This site asked a binder to handle charge and grease side by side. On the target, a Pierisin-like domain-containing protein from an unclassified Pseudoalteromonas, helices placed arginines and a lysine among aromatic rings, while neighbouring loops added aliphatic side chains and an aspartate. The binder was a nanobody, numbered here sequentially along its chain.

Target sequence: MQEQEQTVYRGDKRSPEVVFSDGFKARKPKDGSVTLQEFWDNNTPSRWISTTVDWFTARKFSIPKGNTYEIRTADELIPATTSKFNEAELTAKDIIKNTDIRYNLNLFSGYKFNPYYKNYDLQHEALERARLLARNKYRRLAWFVFVPTAMYFISQNFSQPTVLNDNDE

Starting nanobody: QVQLVESGGGLVQAGGSLRLSCAASGSTSSINLMGWYRQAPGKERELVAAIFIGDGTAYYADSVKGRFTISRDNAKNTVYLQMNSLKPEDTAVYYCAAFGRGPFPEYWGQGTQVTVSS

Modelled complex:
């Protein structure tokens, strides 16, 4: 059995306080009466949960508070193949575990990282956060608001390896 | 490439109103969300309001709800920010922003100064 993680996104009305505790439960968990095709065509309340690989699509569902979540999961995600809402949709079954939810990005308040994420303290979360923030030239000052001292060193080392950038034409 | 041009800033007394405009030009087909940020001296740039171009659904920062209204005119590729009941705390440079396909605004205007006097 191999675990191959995928990164997907979900816009959702629920706050990070709820989502980091509960994950995303389907509207009718374990209810097998609604097929995938019915769900893809009509968004019928079911055991199915929509995600997408595409921020453009996920952002549309962040109403009303502007919340979008990054999910990294090895659980099966089923690609939508014939959906009227097929904007890079990948469908989860029953639940997206809270331990698979990496962060919330809120349109107004920025990032909130999930302390229950399975890899919270063991990986490049600080590097990835710094990388995301560094790509926004008008928000460079925000680096120091949310980055601990150790993260500051990582973001400096991460930001611009001169050799790689010079190879672009 | 998308270019954003703001207009409508200026000096106004507390309690007054201003309307900001942001005209978008260029390759706008990948833009589904546009908004207004503001930055006061010594503070971080903050989102004030945003609007989905397709259906007109809007978001507002709590500090401006009920006073500011964001709107769009898709025929002109323009978004507006109607600012009523202005307070000195609203004094800032206001920037138009457009979100591309990623999580952050990809395009920014040059900014327009709004100054609210007591």
């Amino acid at each position: 059995m191999q675990e191959q993680e995928q990164t997907v996104y979900r816009g959702d009305k629920r706050s990070p306080e709820v989502v980091f505790s509960d994950g995303f439960k389907a509207r009718k968990p374990k209810d097998g009466s609604v097929t995938l095709q019915e769900f893809w065509d009509n968004n019928t309340p079911s055991r199915w949960i929509s995600t997408t690989v595409d921020w453009f699509t996920a952002r549309k569902f962040s109403i009303p508070k502007g919340n979008t979540y990054e999910i990294r999961t090895a659980d099966e995600l089923i690609p939508a193949t014939t959906s009227k809402f097929n904007e890079a949709e990948l469908t989860a079954k029953d639940i997206i575990k809270n331990t698979d939810i990496r962060y919330n990005l809120n349109l107004f308040s920025g990032y909130k990282f999930n302390p229950y994420y399975k890899n919270y303290d063991l990986q490049h979360e600080a590097l990835e956060r710094a990388r995301l923030l560094a790509r926004n030239k008008y928000r460079r000052l925000a680096w120091f608001v949310f980055v601990p001292t150790a993260m500051y060193f990582i973001s400096q080392n991460f930001s611009q390896p001169t050799v790689l950038n010079d190879n672009d034409e | 490439q998308v270019q954003l041009v703001e207009s409508g800033g200026g000096l106004v007394q507390a309690g007054g109103s201003l309307r900001l405009s942001c005209a978008a030009s260029g390759s706008t087909s990948s833009i589904n969300l546009m908004g207004w940020y503001r930055q006061a001296p010594g503070k971080e740039r903050e989102l004030v309001a945003a609007i989905f171009i397709g259906d007109g659904t809007a978001y507002y920062a709590d500090s401006v709800k009920g006073r500011f209204t964001i709107s769009r005119d898709n025929a002109k590729n323009t978004v507006y920010l109607q600012m009523n009941s202005l307070k000195p705390e609203d004094t800032a440079v206001y920037y138009c922003a457009a979100f591309g396909r990623g999580p952050f605004p990809e395009y920014w205007g040059q900014g327009t100064q709004v100054t609210v006097s007591s």

All structures and effects on binding were computed by predicting each complex and scoring its interface, and none was measured. Each variant was compared with the baseline, the best design up to that point.

## Variant 1: F52Y

F52Y, in CDR2, was inferior to the starting design by the score. Phe52 had rested against the target's Arg59 and Lys60, whereas tyrosine, in a shifted pose, kept only Lys60. The added hydroxyl may have fitted poorly beside the hydrocarbon stems of those side chains.

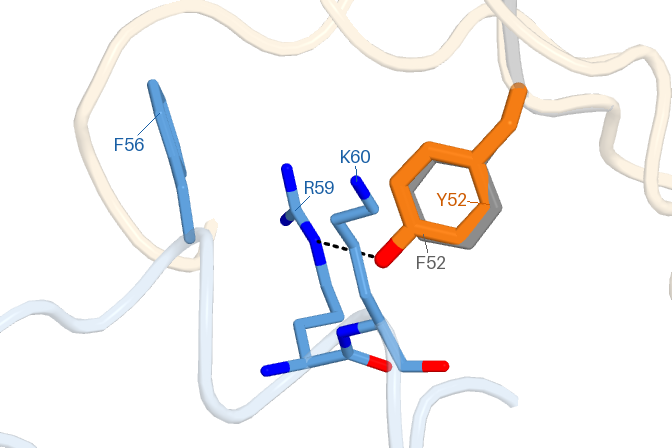
F52Y with target Phe56, Arg59 and Lys60, the old binder laid onto the new pose; old side chains are gray, new ones orange and target residues blue. In every panel, a dashed line is a polar contact in that particular model; the text goes by what most predictions agree on, which may be fewer bonds.

## Variant 2: F99L

The CDR3 change F99L was far inferior by the score. Phe99 had lain against the target's Arg59 and Leu107, and with leucine no reliable complex was predicted. A flat ring can cover both an arginine and an aliphatic neighbour, which the smaller, branched leucine probably could not.

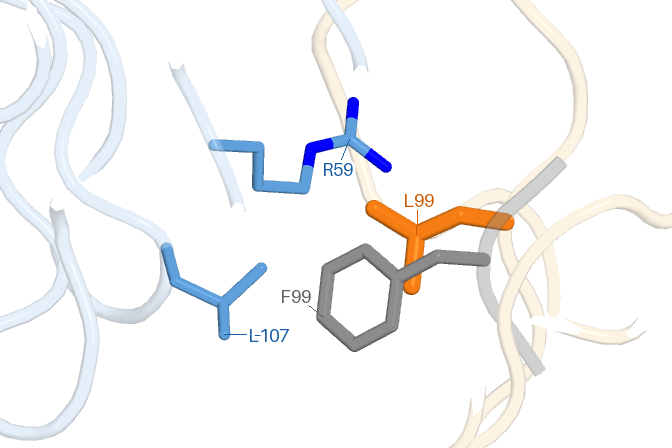
F99L beside target Arg59 and Leu107.

## Variant 3: G102M

By the score, G102M in CDR3 was inferior. The backbone of Gly102 had hydrogen-bonded to the target's Arg59, but methionine only grazed that residue and Trp55. As the pose moved, the binder's Gly100 also lost its bond to Arg59. Although the binder's Tyr59 gained a bond to the arginine's backbone, the loop seemed to fit less well.

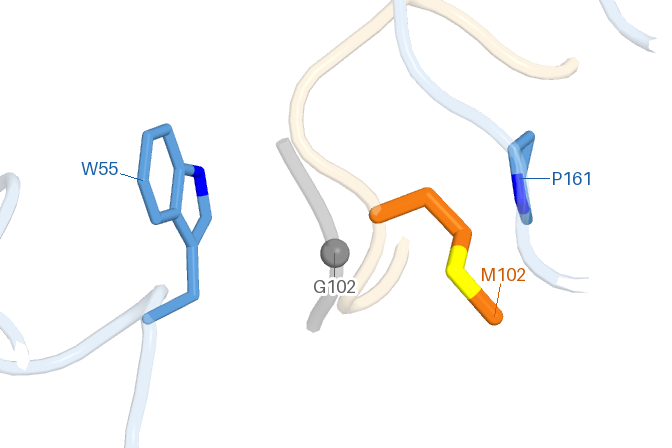
G102M with target Trp55 and Pro161.

## Variant 4: N32L and P103L

Pairing N32L in CDR1 with P103L in CDR3 gave a far inferior score and no dependable pose. Asn32 had hydrogen-bonded to the target's Arg59 and the backbone of Phe56, while Pro103 had leaned on the target's Trp55. Leucine offers neither an amide side chain nor proline's rigidity, so either change could have been responsible.

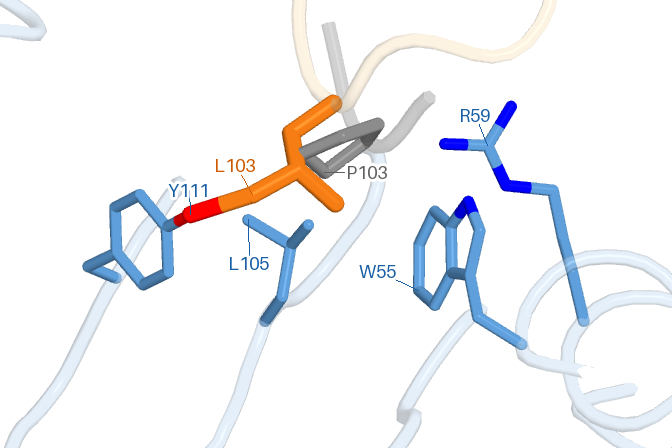
P103L among target Trp55, Arg59, Leu105 and Tyr111.

## Variant 5: G100T and P105K

G100T with P105K, both in CDR3, also proved far inferior by the score. Gly100 had bonded through its backbone to the target's Arg59, and Pro105 had only brushed the target's Arg139. The variant could not be placed confidently. Replacing glycine and proline together may have reshaped the loop, but their effects could not be separated.

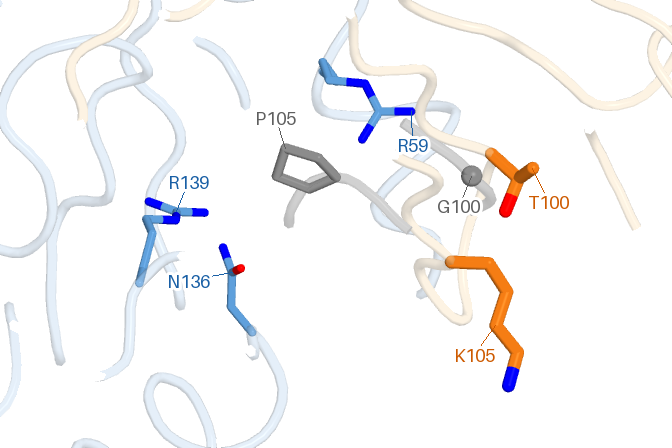
P105K and G100T laid onto the earlier design's pose, with target Arg59, Asn136 and Arg139.

## Variant 6: F52L

F52L was superior by the score and became the baseline. Leucine met the target's Arg59 and Lys60 just as phenylalanine had, so the contacts alone did not explain the gain. The pose shifted, perhaps because a smaller nonpolar group let CDR2 settle more comfortably than either aromatic ring.

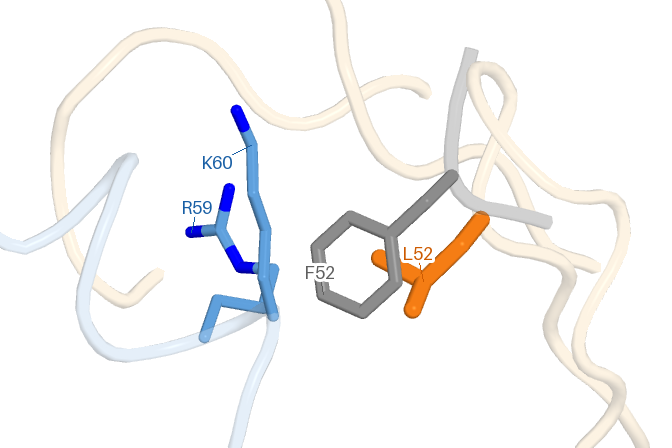
F52L against target Arg59 and Lys60.

## Variant 7: G102V

Against this new baseline, G102V scored as inferior. Valine preserved the backbone hydrogen bond to the target's Arg59, but the pose moved and the binder's Phe104 came away from the target's Leu105 and Tyr111. Taken with the methionine result, this suggested that position 102 needed glycine's small size or backbone freedom.

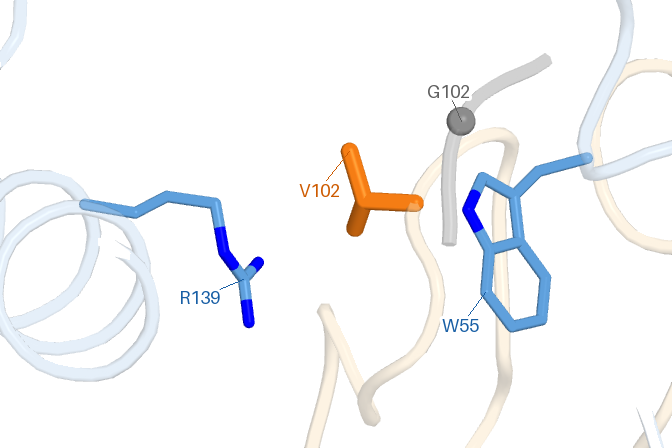
G102V near target Trp55 and Arg139.

## Variant 8: Y59S and F104I

Y59S in CDR2 and F104I in CDR3 were together superior by the score, and both were carried forward. The binder's Tyr59 had hydrogen-bonded to the target's Ser62 and spread across Ile63 through Gly66, Leu107 and Phe108. Serine instead bonded to the backbone of Pro64 and touched Pro64 and Phe108. Phe104 had contacted the target's Leu105, Tyr111 and Asn136, whereas isoleucine lay against Arg139.

In the shifted pose, the binder's Leu33 and Leu52 reached the target's Ile63, and framework Tyr95 reached the target's Phe144. Trimming bulky rings may have let the whole nanobody reseat, though neither change could be credited alone.

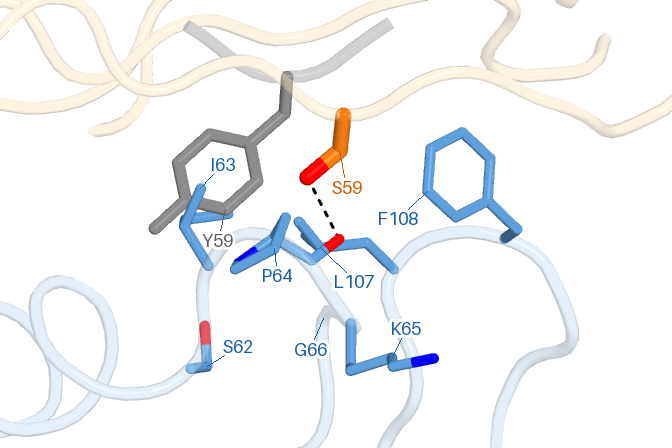
Y59S with target Ser62, Ile63, Pro64, Lys65, Gly66, Leu107 and Phe108.

## Variant 9: G100M and P105L

The score rated G100M plus P105L far inferior, and no trustworthy pose emerged. Gly100 had still been bonding to the target's Arg59, while Pro105 had no persistent partner. These positions had now fared badly with polar and nonpolar replacements alike, hinting at a role in loop shape without showing which mattered.

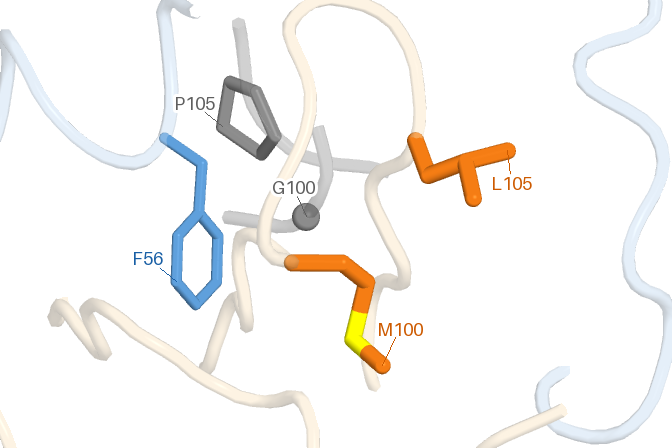
P105L and G100M laid onto the earlier design's pose, with target Phe56.

## Variant 10: S30Y and A58S

S30Y in CDR1 combined with A58S in CDR2 was inferior by the score. Before and after, position 30 only skimmed the target's Phe56, and position 58 its Ile63 and Pro64. The pose shifted, breaking the salt bridge from framework Glu44 to the target's Arg140 and parting the binder's Tyr95 and Ile104 from Phe144 and Arg139. The local contacts did not reveal why.

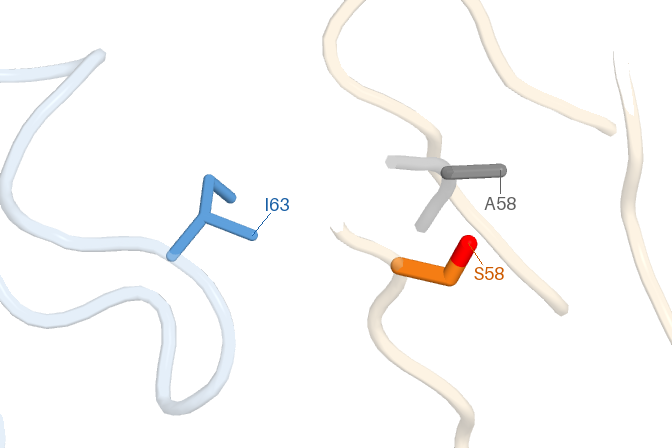
A58S next to target Ile63.

## Variant 11: R101F

R101F, in CDR3, came out inferior by the score. Arg101 had formed a salt bridge with the target's Asp54 while lying on Phe56. Phenylalanine kept Phe56 and reached Arg139, but could not pair with the acid. The binder's Asn32 also let go of Phe56, and its Glu44 of Arg140. The new packing apparently did not repay the lost polar interactions.

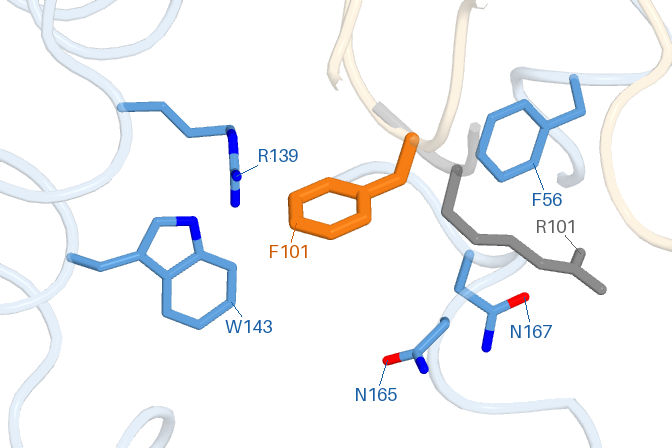
R101F with target Phe56, Arg139, Trp143, Asn165 and Asn167, the old binder laid onto the new pose.

## Variant 12: Y107F

Y107F, in CDR3, was about level by the score and was not kept. Tyr107 had made only glancing contact with the target's Phe153, and phenylalanine found no lasting partner. The pose moved, but the hydroxyl seemed to matter little at this edge of the interface.

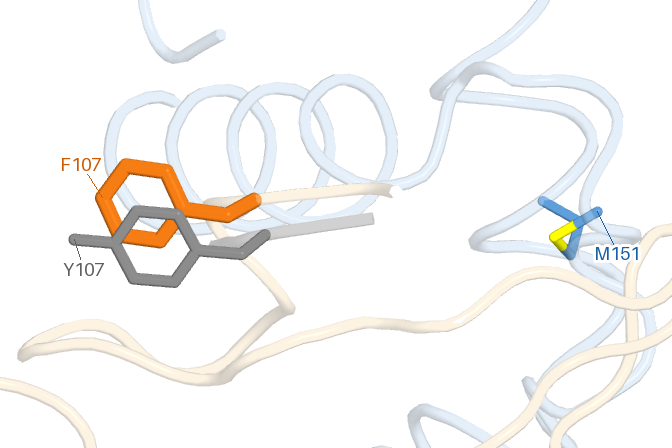
Y107F near target Met151.

## Variant 13: N32R

N32R yielded an inferior score. Arginine still touched the target's Phe56 but gave up asparagine's hydrogen bonds to that residue's backbone and to Arg59. In the altered pose, the binder's Pro103 gained a backbone bond to Arg59, while its Leu33 left the target's Ile63. A long cation was probably a poor substitute for a short amide beside the target's own positive charges.

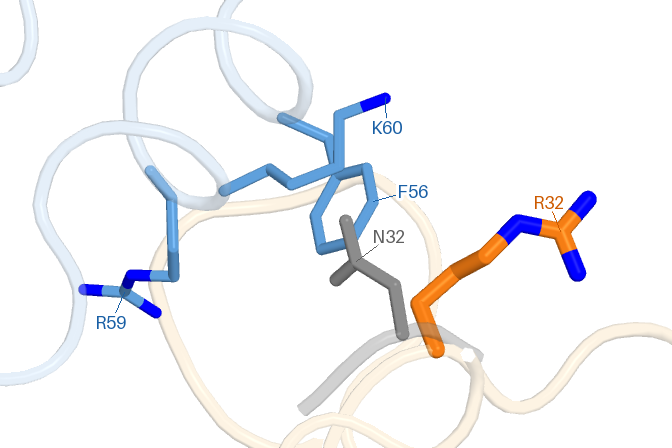
N32R with target Phe56, Arg59 and Lys60.

## Variant 14: R101E

Reversing a charge with R101E was inferior by the score. The salt bridge to the target's Asp54 vanished, and glutamate made only faint contact with Trp55 and Phe56. The shift also cost the binder's Asn32 its bond to Phe56 and its Glu44 the bridge to Arg140. Since phenylalanine had also scored lower, position 101 appeared to prefer a positive charge.

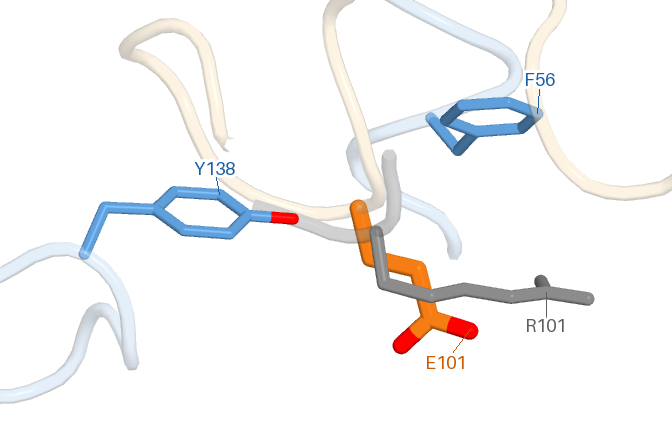
R101E with target Phe56 and Tyr138, the old binder laid onto the new pose.

## Variant 15: P103S and E106Q

Together, the CDR3 changes P103S and E106Q were inferior by the score. Serine stayed against the target's Trp55, as proline had, and glutamine reached the target's Asp168, where glutamate had lacked a regular partner. However, the pose shifted and the binder's Tyr95 left the target's Phe144. A looser loop was one possible cause, but neither change was tested alone.

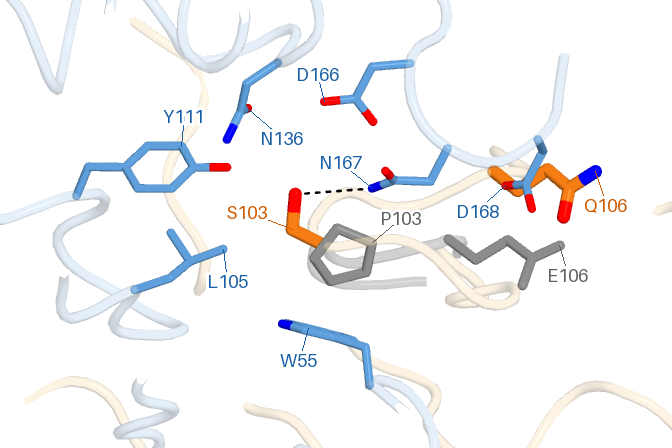
P103S and E106Q with target Trp55, Leu105, Tyr111, Asn136, Asp166, Asn167 and Asp168.

## Variant 16: N32E and P105E

N32E with P105E was far inferior by the score, leaving no credible pose. Unlike Asn32, a charged glutamate could not donate a side-chain hydrogen bond to the backbone of the target's Phe56. Pro105 had no stable contact to lose, but its replacement could equally have caused the drop.

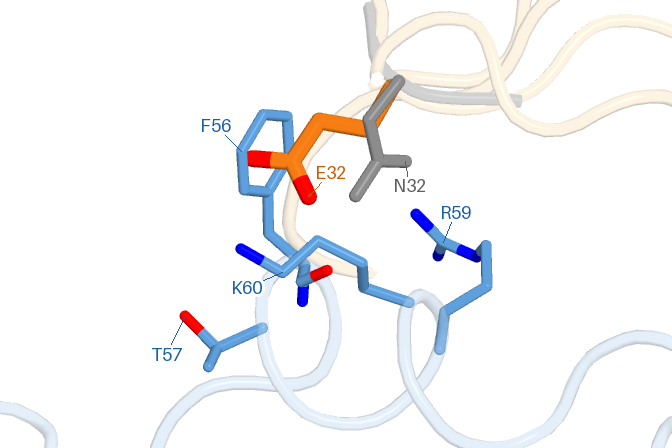
N32E laid onto the earlier design's pose, with target Phe56, Thr57, Arg59 and Lys60.

## Variant 17: P105D

By the score, P105D alone was far inferior, with no reliable complex predicted. Proline had made no consistent target contact, so lost packing could not explain this. Its ring may have held CDR3 in shape, although the added charge might also have hurt. Loss of this proline could account for the earlier paired results at position 105, leaving the accompanying changes unjudged.

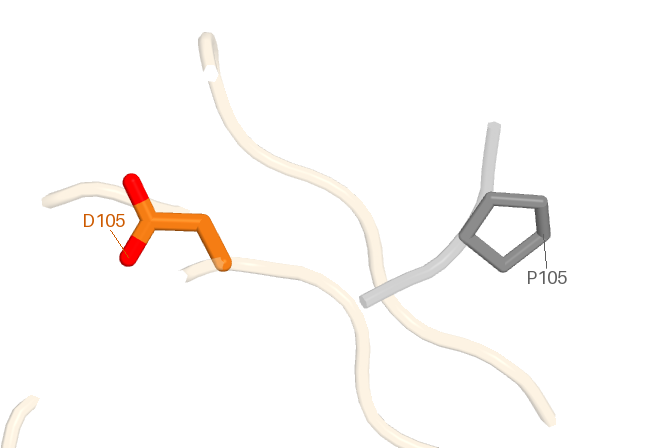
P105D laid onto the earlier design's pose, with no target residue close enough to draw.

## Variant 18: L52N

L52N turned out far inferior by the score. Leu52 had nestled against the target's Lys60 and Ile63. Asparagine kept Ile63 and bonded to the backbone of Lys60, but the pose shifted and the binder's Glu44, Tyr95 and Ile104 lost the target's Arg140, Phe144 and Arg139. Across the residues tried here, modest size and nonpolar character seemed to count for more than a new hydrogen bond.

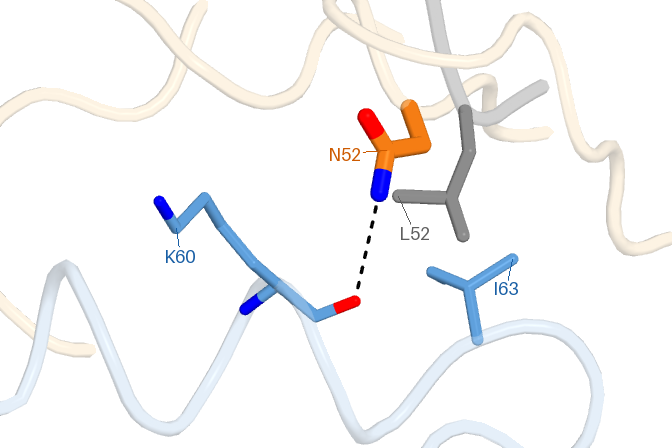
L52N against target Lys60 and Ile63.

## The resulting design

The best design was variant 8, carrying F52L, Y59S and F104I. It was far superior to the start by the score, and its interface was predicted with confidence.

Final nanobody: QVQLVESGGGLVQAGGSLRLSCAASGSTSSINLMGWYRQAPGKERELVAAILIGDGTASYADSVKGRFTISRDNAKNTVYLQMNSLKPEDTAVYYCAAFGRGPIPEYWGQGTQVTVSS

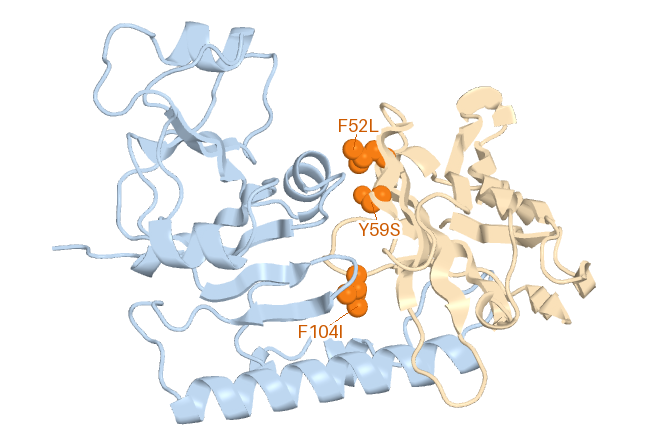
The whole final complex, with the target pale blue, the binder pale orange and side chains differing from the start as orange spheres.

The predictions favored a binder built around the target's Arg59, with a short amide at binder position 32, an aromatic ring at 99, and hydrogen bonds from the backbones of Gly100 and Gly102. Nearby, the binder's Arg101 supplied a positive charge for the target's Asp54, and its Pro103 covered Trp55. Pro105 appeared to matter indirectly.

Toward the target's Lys60, Ile63 and Pro64, the preference was for compact side chains: leucine at binder position 52 and serine at 59, the latter tested only alongside isoleucine at 104, which met the target's Arg139. The framework contributed too, with Leu47 against the target's Leu107 and Phe108, Glu44 paired with Arg140, and Tyr95 and Trp108 against Trp143, though these positions were never varied.

The predictions disfavored tyrosine or asparagine at binder position 52, leucine in place of Phe99, arginine at 32, added bulk at 102, loss of the positive charge at 101, and replacement of Pro105.